# Reading an antibody interface on a ribbon-helix-helix protein

## The target and its site

The target is a ribbon-helix-helix domain-containing protein, a member of a family best known for binding DNA. The sequence used here may be only one domain of it.

Target sequence: MCEIYSGAEVELFALKSKSVRIDGVVTSVRLEAVFWKVIEDIASESDISVAEFLTRIYNEVIEKRGEVGNFTSLLRVACTTYLNGGQRISLS

The binder is an antibody Fv, a heavy and a light variable domain. Residues are numbered sequentially along each chain as shown.

Starting design: VH: DVQLQESGPSLVKPSQTLSLTCSVTGDDILFYLWSWIRKFPGNRLEYMGYVDLVSIAKYNPSLKSRISITRDTSKNQYYLDLNSVTTEDTATYYCANDNLDYWGQGTLVTVSA VL: DIVLTQSPATLSVTPGNSVSLSCRASQSVSSYLHWYQQKSHESPRLLIKYADTLESGIPSRFSGSGSGTDFTLSINSVETEDFGMYFCQQSRTRLHTFGGGTKLEIK

Folding the sequences together gives this model.
């Protein structure tokens, strides 16, 4: 059953920006707090920093696709895929 | 549909490196975690380790000094290298996704002189 | 790491009878315990996920129960196609572990 939102749940939607250097270029990444929590969890599990996580994801996508496009959208998809146990999320 | 297929040599000599490839079709490996598992003669399964969505691997502690799991997202493949093999490494090797609900067909690797 | 102990190692049964297979974990895995069947020359097949949830396409004669450290796979009215190896596997940790297996064979 749906419940009334608490202040803590609203804070999951708070946008937070972090700067990261990728190939010598400082890039600002703005994501909802919940996604930063997921990224922090993945990075911790992999024994790397959040900055290194972002750099690796960016470079993997460049290697595969030649360009990144909307990086924050890509990060949200990666986080969602991770939370889904590493399985593909079908849109059919 | 996702399909996984192991490839590599079926015979490896002691002290050499066993190298296997898992080719994944039907999905992009980019944001997923991918596993290697082996089955010994006598039907014991051992989870060997995985490579994650940032190409960092974690390994079964019993294998940590000898094992490497890597991936190449452009080829949609991931790999197993097991160094300094002995006859005790004779097993059927499987690739699988993180949830272990998709498995390759398995490849028997025999280690003998 | 988490050790899974399966018993018995071998179970001989006449088709039509029912059996139960045990898996015991060295520490709690909550409900993150899964069951697999492996027939000769085939890859493992997921039967039961999360202790008690039947995988799509698996016959209803299979069922699972338990939580924490003690888990059971039950097969009502064993059929000839059910003979083979059965493994439990925990996913409480990302470095998964398997039980030693139970061989189900014809009596």
């Amino acid at each position: 059953m749906c419940e009334i939102y608490s202040g803590a749940e609203v804070e999951l939607f708070a946008l937070k920006s972090k700067s990261v250097r990728i190939d010598g270029v400082v890039t600002s990444v703005r994501l909802e707090a919940v996604f930063w929590k997921v990224i922090e969890d993945i990075a911790s599990e992999s024994d790397i920093s959040v900055a290194e996580f972002l750099t690796r994801i960016y470079n993997e996508v460049i290697e595969k696709r030649g360009e990144v496009g909307n990086f924050t959208s890509l990060l949200r998809v990666a986080c969602t895929t991770y939370l889904n146990g590493g399985q593909r999320i079908s849109l059919s | 549909d996702v399909q996984l297929q192991e490839s590599g040599p079926s015979l490896v000599k002691p002290s050499q490196t066993l190298s296997l490839t898992c080719s994944v079709t039907g999905d992009d490996i980019l944001f997923y975690l991918w596993s290697w598992i082996r089955k010994f003669p006598g039907n014991r399964l051992e989870y060997m380790g995985y490579v994650d969505l940032v190409s960092i691997a974690k390994y079964n502690p019993s294998l940590k000094s000898r094992i490497s799991i890597t991936r190449d997202t452009s080829k949609n493949q991931y790999y197993l290298d097991l160094n300094s093999v002995t006859t005790e490494d004779t097993a059927t090797y499987y690739c699988a996704n993180d949830n272990l609900d998709y498995w390759g067909q398995g490849t028997l690797v025999t280690v003998s002189a | 790491d988490i050790v899974l102990t399966q018993s018995p190692a071998t179970l001989s049964v006449t088709p039509g009878n029912s059996v139960s297979l045990s898996c015991r974990a060295s520490q709690s895995v909550s409900s993150y315990l899964h069951w697999y069947q492996q027939k000769s020359h085939e890859s493992p097949r997921l039967l039961i996920k999360y202790a008690d949830t039947l995988e799509s396409g698996i016959p209803s004669r299979f069922s699972g129960s338990g939580s924490g450290t003690d888990f059971t796979l039950s097969i009502n009215s064993v059929e000839t196609e059910d003979f083979g190896m059965y493994f439990c596997q925990q996913s409480r940790t990302r470095l998964h572990t398997f039980g030693g297996g139970t061989k189900l064979e014809i009596k």

Nothing here has been tested in the laboratory: the structures and every effect on binding are computed by a model.

The site is mostly helical. Target residues Ile42, Phe53, Ile57, Val61, Leu74, Val77, Ala78 and Tyr82 offer greasy or aromatic surface. Around them lie charged residues, among them Glu45, Asp47, Glu60, Glu63, Lys64 and Arg65, and a loop runs through Gly86, Gln87 and Arg88.

Each step below makes one mutation in the best design so far. A mutation is carried forward only if the new design is predicted to be better.

## The second heavy-chain loop

Q: Heavy Ser55 sits in CDR-H2 and hydrogen-bonds to target Glu60. Is predicted binding to the target preserved, improved, or reduced following heavy p.Ser55Leu?

A: Improved, according to the model, and the mutation is kept. Leu55 packs against Glu60 in place of the hydrogen bond. Nearby, heavy Leu30 gains contact with Lys64 and heavy Val54 with Ile48, while heavy Asp28 loses its salt bridge to Lys64. Perhaps the larger, greasier side chain simply buries more surface.

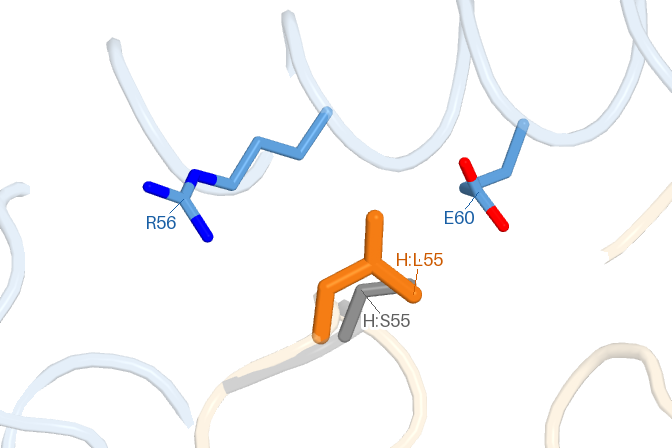
Heavy p.Ser55Leu beside target Arg56 and Glu60, with the old side chain gray, the new one orange and the target's residues blue. These views use one predicted model apiece and draw its polar contacts as dashes; the discussion ignores those that don't recur across predictions.

Q: Two positions earlier in the same loop, heavy Leu53 packs on target Ile57. Does the heavy p.Leu53Phe variant weaken or strengthen the predicted association of the binder with the target?

A: Weakens it, by a large predicted margin, so Leu53 stays. The new phenylalanine actually touches more of the target: Ile42, Phe53 and Ile57. Elsewhere, though, heavy Leu30 loses Lys64, heavy Phe31 loses Val61 and heavy Thr73 loses its packing on Glu60. The bulkier ring may cost more around it than it gains.

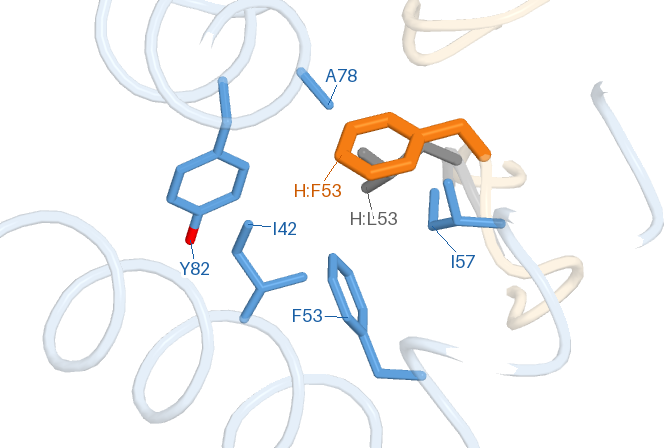
Heavy p.Leu53Phe among target Ile42, Phe53, Ile57, Ala78 and Tyr82.

## The light chain and the third heavy-chain loop

Q: Light Tyr50, in CDR-L2, has no steady contact with the target. I'd welcome your opinion on whether light p.Tyr50His pushes the predicted affinity of the binder up or down.

A: Neither direction, it seems, in the model. His50 finds no steady contact either, which fits the flat result. The mutation is not carried forward.

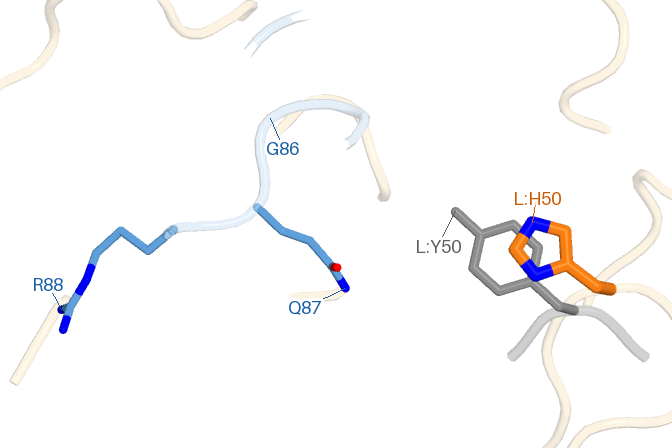
Light p.Tyr50His near target Gly86, Gln87 and Arg88.

Q: Light Tyr32, in CDR-L1, also lacks a steady partner on the target. Does the light p.Tyr32Gln variant retain less predicted affinity for the target than the best design so far?

A: No, it is expected to retain about the same, and Tyr32 stays. Gln32 makes no steady contact of its own. The one gain is at a distance, where heavy Leu30 now packs on Val61.

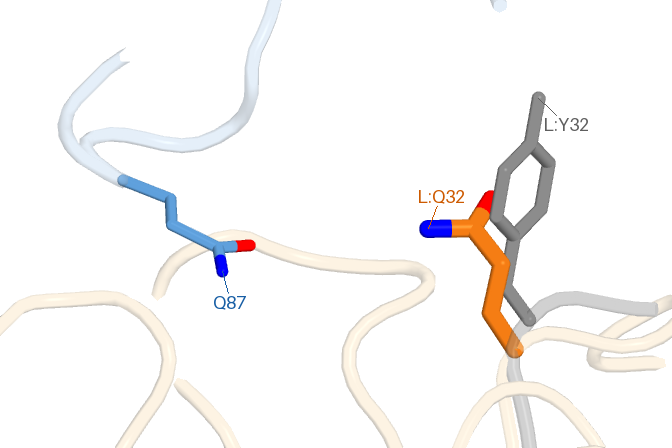
Light p.Tyr32Gln near target Gln87.

Q: In CDR-H3, the side chain of heavy Asn99 hydrogen-bonds to the backbone of target Asn84 and Gly85, and it packs on Gly85. Is predicted binding preserved, improved, or reduced following heavy p.Asn99Thr?

A: Preserved, as far as the model can tell, so the best design so far keeps Asn99. Thr99 loses the hydrogen bonds but packs on both Gly85 and Gln87. The added packing may offset the lost polar contacts.

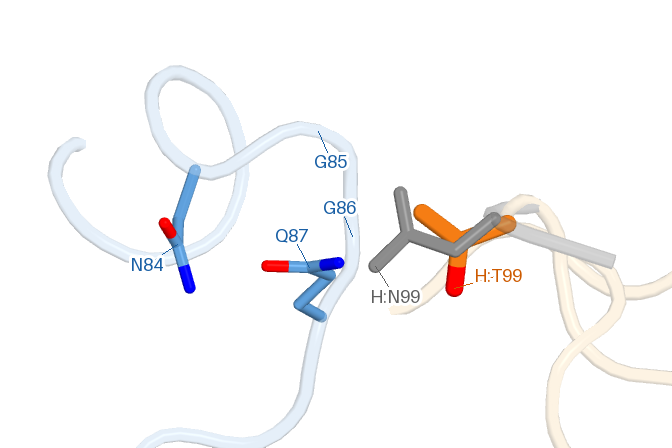
Heavy p.Asn99Thr beside target Asn84, Gly85, Gly86 and Gln87.

## Across the three heavy-chain loops

Q: Heavy Tyr32, in CDR-H1, packs on target Thr81. Does the heavy p.Tyr32Lys variant weaken or strengthen the predicted association of the binder with the target?

A: Strengthens it, the model predicts, and Lys32 joins the best design so far. The lysine still packs on Thr81 and adds Gly86. That is a small change, and the contacts alone do not really explain the gain.

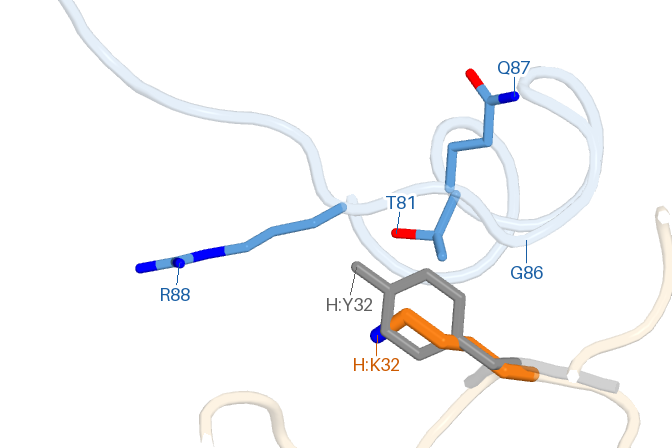
Heavy p.Tyr32Lys with target Thr81, Gly86, Gln87 and Arg88.

Q: Heavy Asp52, in CDR-H2, hydrogen-bonds to target Ser46. I'd welcome your opinion on whether heavy p.Asp52Asn pushes the predicted affinity of the binder up or down.

A: Up, in the model's ranking, and Asn52 is carried forward. The hydrogen bond to Ser46 remains, and heavy Leu53 also reaches Ile42. A likely reason is charge: asparagine is neutral, and Ser46 sits between two acidic target residues, Glu45 and Asp47.

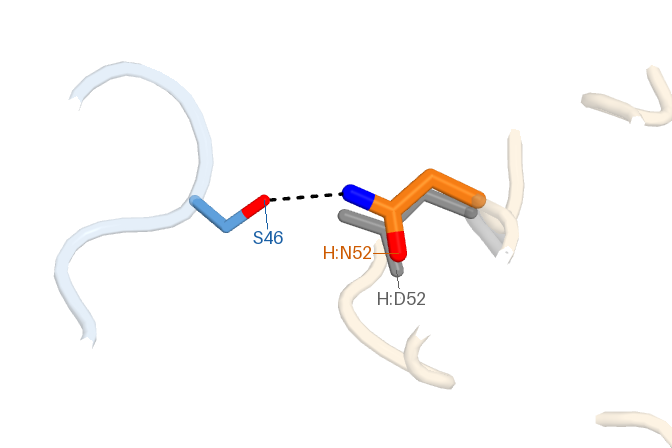
Heavy p.Asp52Asn beside target Ser46.

Q: Heavy Asp98, in CDR-H3, only grazes target Gly85. Does the heavy p.Asp98Thr variant retain less predicted affinity for the target than the best design so far?

A: No, it is predicted to retain about the same, and Asp98 stays. Thr98 packs on Gly86 and Gln87, and several neighbors gain contacts, among them heavy Lys32 with Gln87. Heavy Leu30 loses Lys64. Why the extra contacts bring no net gain is unclear.

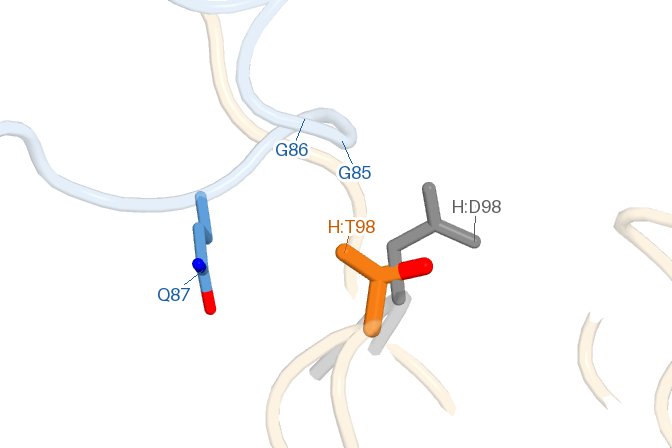
Heavy p.Asp98Thr near target Gly85, Gly86 and Gln87.

Q: Heavy Val54, in CDR-H2, packs on target Ile48, Phe53, Arg56 and Ile57, and its backbone hydrogen-bonds to Arg56. Is predicted binding preserved, improved, or reduced following heavy p.Val54Gln?

A: Reduced, and by a wide predicted margin, so Val54 stays. The model cannot place the variant with confidence, so no new contacts can be read. A polar side chain is probably a poor match for a spot lined largely by greasy residues.

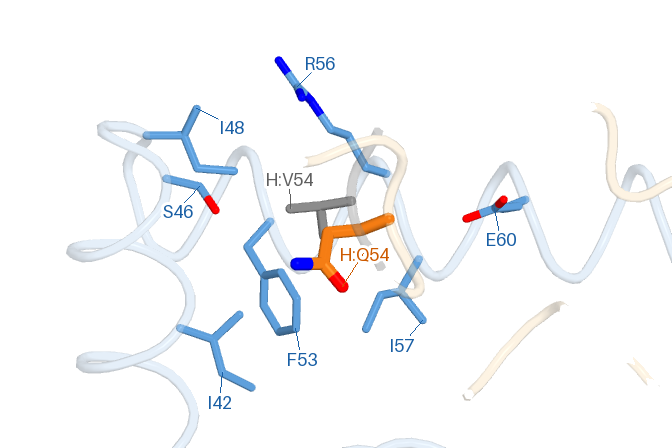
Heavy p.Val54Gln among target Ile42, Ser46, Ile48, Phe53, Arg56, Ile57 and Glu60.

Q: Heavy Leu55, the residue introduced earlier in CDR-H2, packs on target Glu60. Does the heavy p.Leu55Asn variant weaken or strengthen the predicted association of the binder with the target?

A: Weakens it, in the model's estimate, and Leu55 is retained. Asn55 makes only slight contact with Arg56 and Glu60. Heavy Asp28 regains a salt bridge to Lys64, but heavy Leu30 and Thr73 lose packing. The smaller, polar side chain probably covers less of the helix.

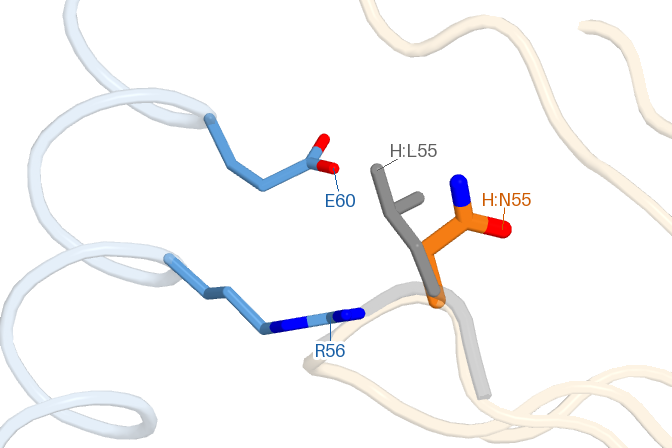
Heavy p.Leu55Asn beside target Arg56 and Glu60.

Q: Heavy Phe31, in CDR-H1, packs on target Ile57, Val61, Leu74, Val77, Ala78 and Thr81. I'd welcome your opinion on whether heavy p.Phe31Asp pushes the predicted affinity of the binder up or down.

A: Down, and far down by the model's reckoning, so Phe31 stays. Of those six residues, Asp31 still packs only on Ala78. Placing a negative charge in a greasy pocket is the likely cause.

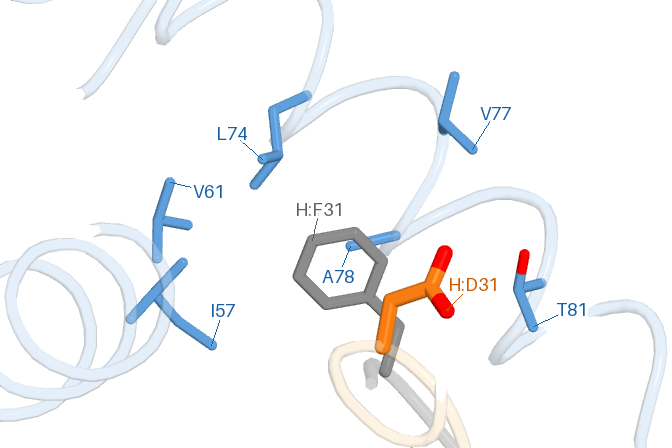
Heavy p.Phe31Asp with target Ile57, Val61, Leu74, Val77, Ala78 and Thr81.

## Between the light chain and the first heavy-chain loop

Q: In the best design so far, the side chain of light Tyr50 hydrogen-bonds to the backbone of target Gly86. Does the light p.Tyr50Thr variant retain less predicted affinity for the target than that design?

A: No, it is modelled as retaining about the same, and Tyr50 stays. Thr50 has no steady contact, so the hydrogen bond disappears without a visible penalty. It probably contributes little.

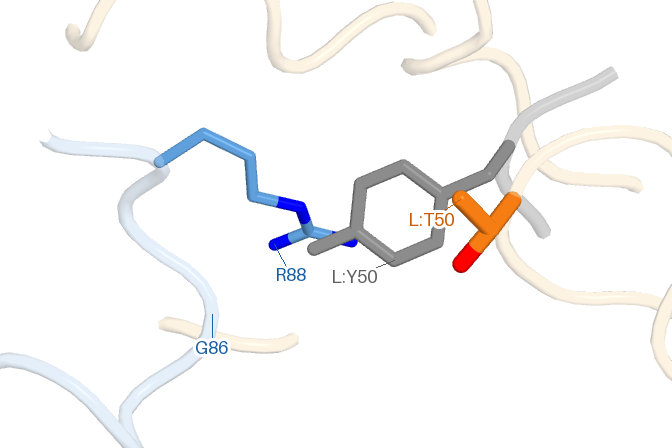
Light p.Tyr50Thr near target Gly86 and Arg88.

Q: Heavy Leu33, in CDR-H1, packs on target Tyr82. Is predicted binding preserved, improved, or reduced following heavy p.Leu33Phe?

A: Preserved, the model suggests, and Leu33 is retained. Phe33 packs on the same tyrosine, so one greasy side chain seems to stand in for the other.

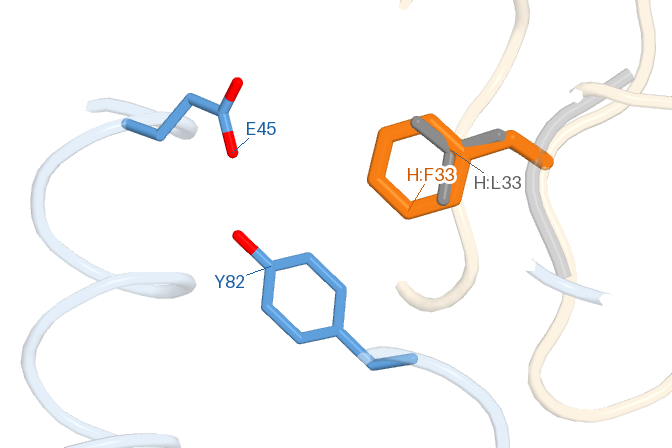
Heavy p.Leu33Phe beside target Glu45 and Tyr82.

Q: Heavy Phe31 still packs on its six target residues, from Ile57 to Thr81. Does the heavy p.Phe31Met variant weaken or strengthen the predicted association of the binder with the target?

A: Weakens it, by prediction, and Phe31 stays. Met31 is greasy too, yet it packs only on Leu74 and Ala78, and heavy Thr73 loses packing on Glu60 and Glu63. The flexible chain may fill the pocket less well than the aromatic ring.

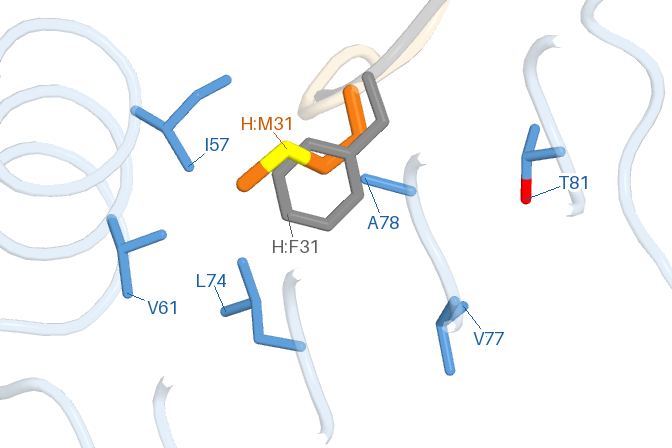
Heavy p.Phe31Met with target Ile57, Val61, Leu74, Val77, Ala78 and Thr81.

Q: Light Tyr32, in CDR-L1, now brushes target Arg88. I'd welcome your opinion on whether light p.Tyr32Asp pushes the predicted affinity of the binder up or down.

A: Neither direction, it seems, in the computed ranking, and Tyr32 stays. Asp32 makes no steady contact, even with a positively charged arginine close by. The backbone of heavy Gly26 picks up a hydrogen bond to Arg88.

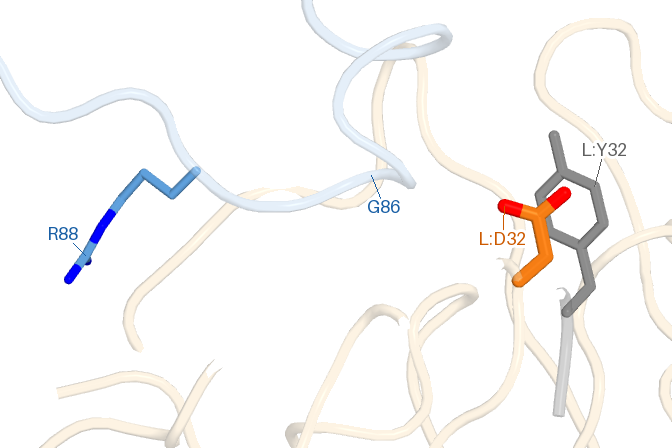
Light p.Tyr32Asp near target Gly86 and Arg88.

Q: Heavy Phe31 fills the same pocket as before. Does the heavy p.Phe31Val variant retain less predicted affinity for the target than the best design so far?

A: Yes, it is expected to retain less, and Phe31 is kept. Val31 holds Ile57, Leu74 and Ala78 but gives up Val61, Val77 and Thr81. Its smaller size is the likely reason.

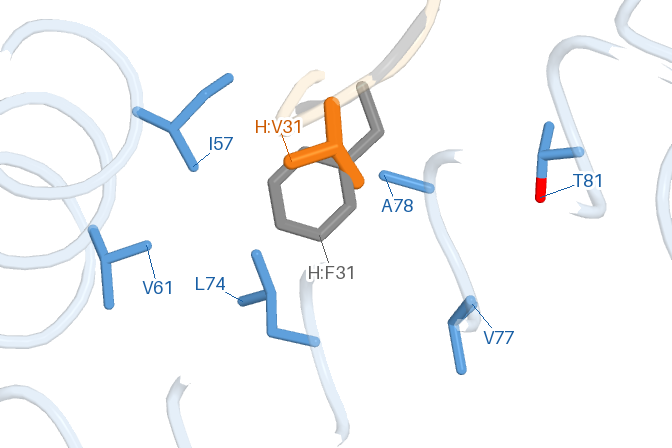
Heavy p.Phe31Val with target Ile57, Val61, Leu74, Val77, Ala78 and Thr81.

Q: Heavy Leu55 packs on target Glu60. Is predicted binding preserved, improved, or reduced following heavy p.Leu55Pro?

A: Reduced, with a large predicted drop, and Leu55 stays. Pro55 scarcely meets Arg56 and Glu60. Next to it, heavy Val54 loses both its backbone hydrogen bond to Arg56 and its packing on Ile57. Proline's rigid ring may disturb the loop.

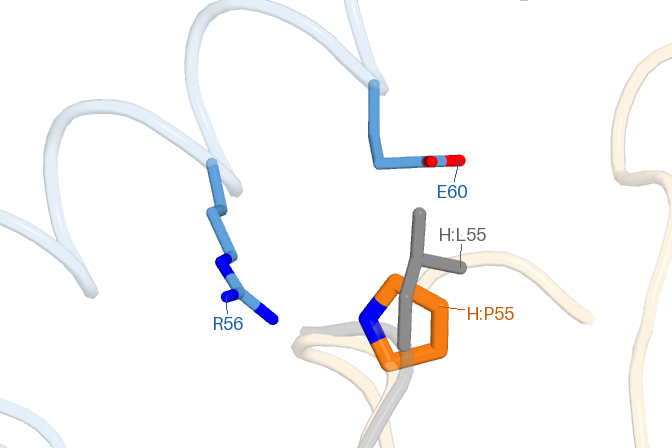
Heavy p.Leu55Pro beside target Arg56 and Glu60.

## The overall best design

The best design overall carries heavy p.Tyr32Lys/Asp52Asn/Ser55Leu, and its light chain is unchanged. It is predicted to bind far better than the starting design.

Final design: VH: DVQLQESGPSLVKPSQTLSLTCSVTGDDILFKLWSWIRKFPGNRLEYMGYVNLVLIAKYNPSLKSRISITRDTSKNQYYLDLNSVTTEDTATYYCANDNLDYWGQGTLVTVSA VL: DIVLTQSPATLSVTPGNSVSLSCRASQSVSSYLHWYQQKSHESPRLLIKYADTLESGIPSRFSGSGSGTDFTLSINSVETEDFGMYFCQQSRTRLHTFGGGTKLEIK

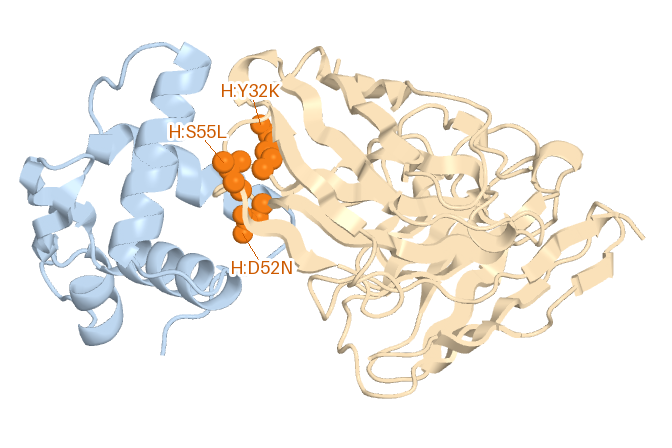
The whole final complex, with the target pale blue, the binder pale orange and the side chains that differ from the start shown as orange spheres.

## What this target wants from a binder

The predictions favor a heavy chain that does most of the work, with greasy side chains set against the helices. Position 31 is the clearest case: phenylalanine fills the pocket between Ile57 and Thr81, while methionine, valine and especially aspartate all fare worse. Position 33 accepts leucine or phenylalanine against Tyr82.

In CDR-H2, the predictions favor leucine at 53, where phenylalanine is too costly, and valine at 54, where glutamine fails badly. At 55, leucine is preferred over serine, asparagine and proline. At 52, neutral asparagine is favored over aspartate near the acidic Glu45 and Asp47. Lysine is favored over tyrosine at heavy 32, for reasons the contacts leave open.

Some positions look tolerant. Light 32 and 50, and heavy 98 and 99, give about the same prediction with every replacement tried, so they are unlikely places for a large gain from similar changes.

Charged pairs frame the site: heavy Lys58 with Asp47, heavy Arg71 with Glu60, heavy Asp28 with Arg65, and light Arg94 with Glu45. None of these binder residues is mutated here, so keeping them is sensible but untested, even in the model. What the predictions warn against most is a polar or charged side chain in the greasy center, or a proline at heavy 55.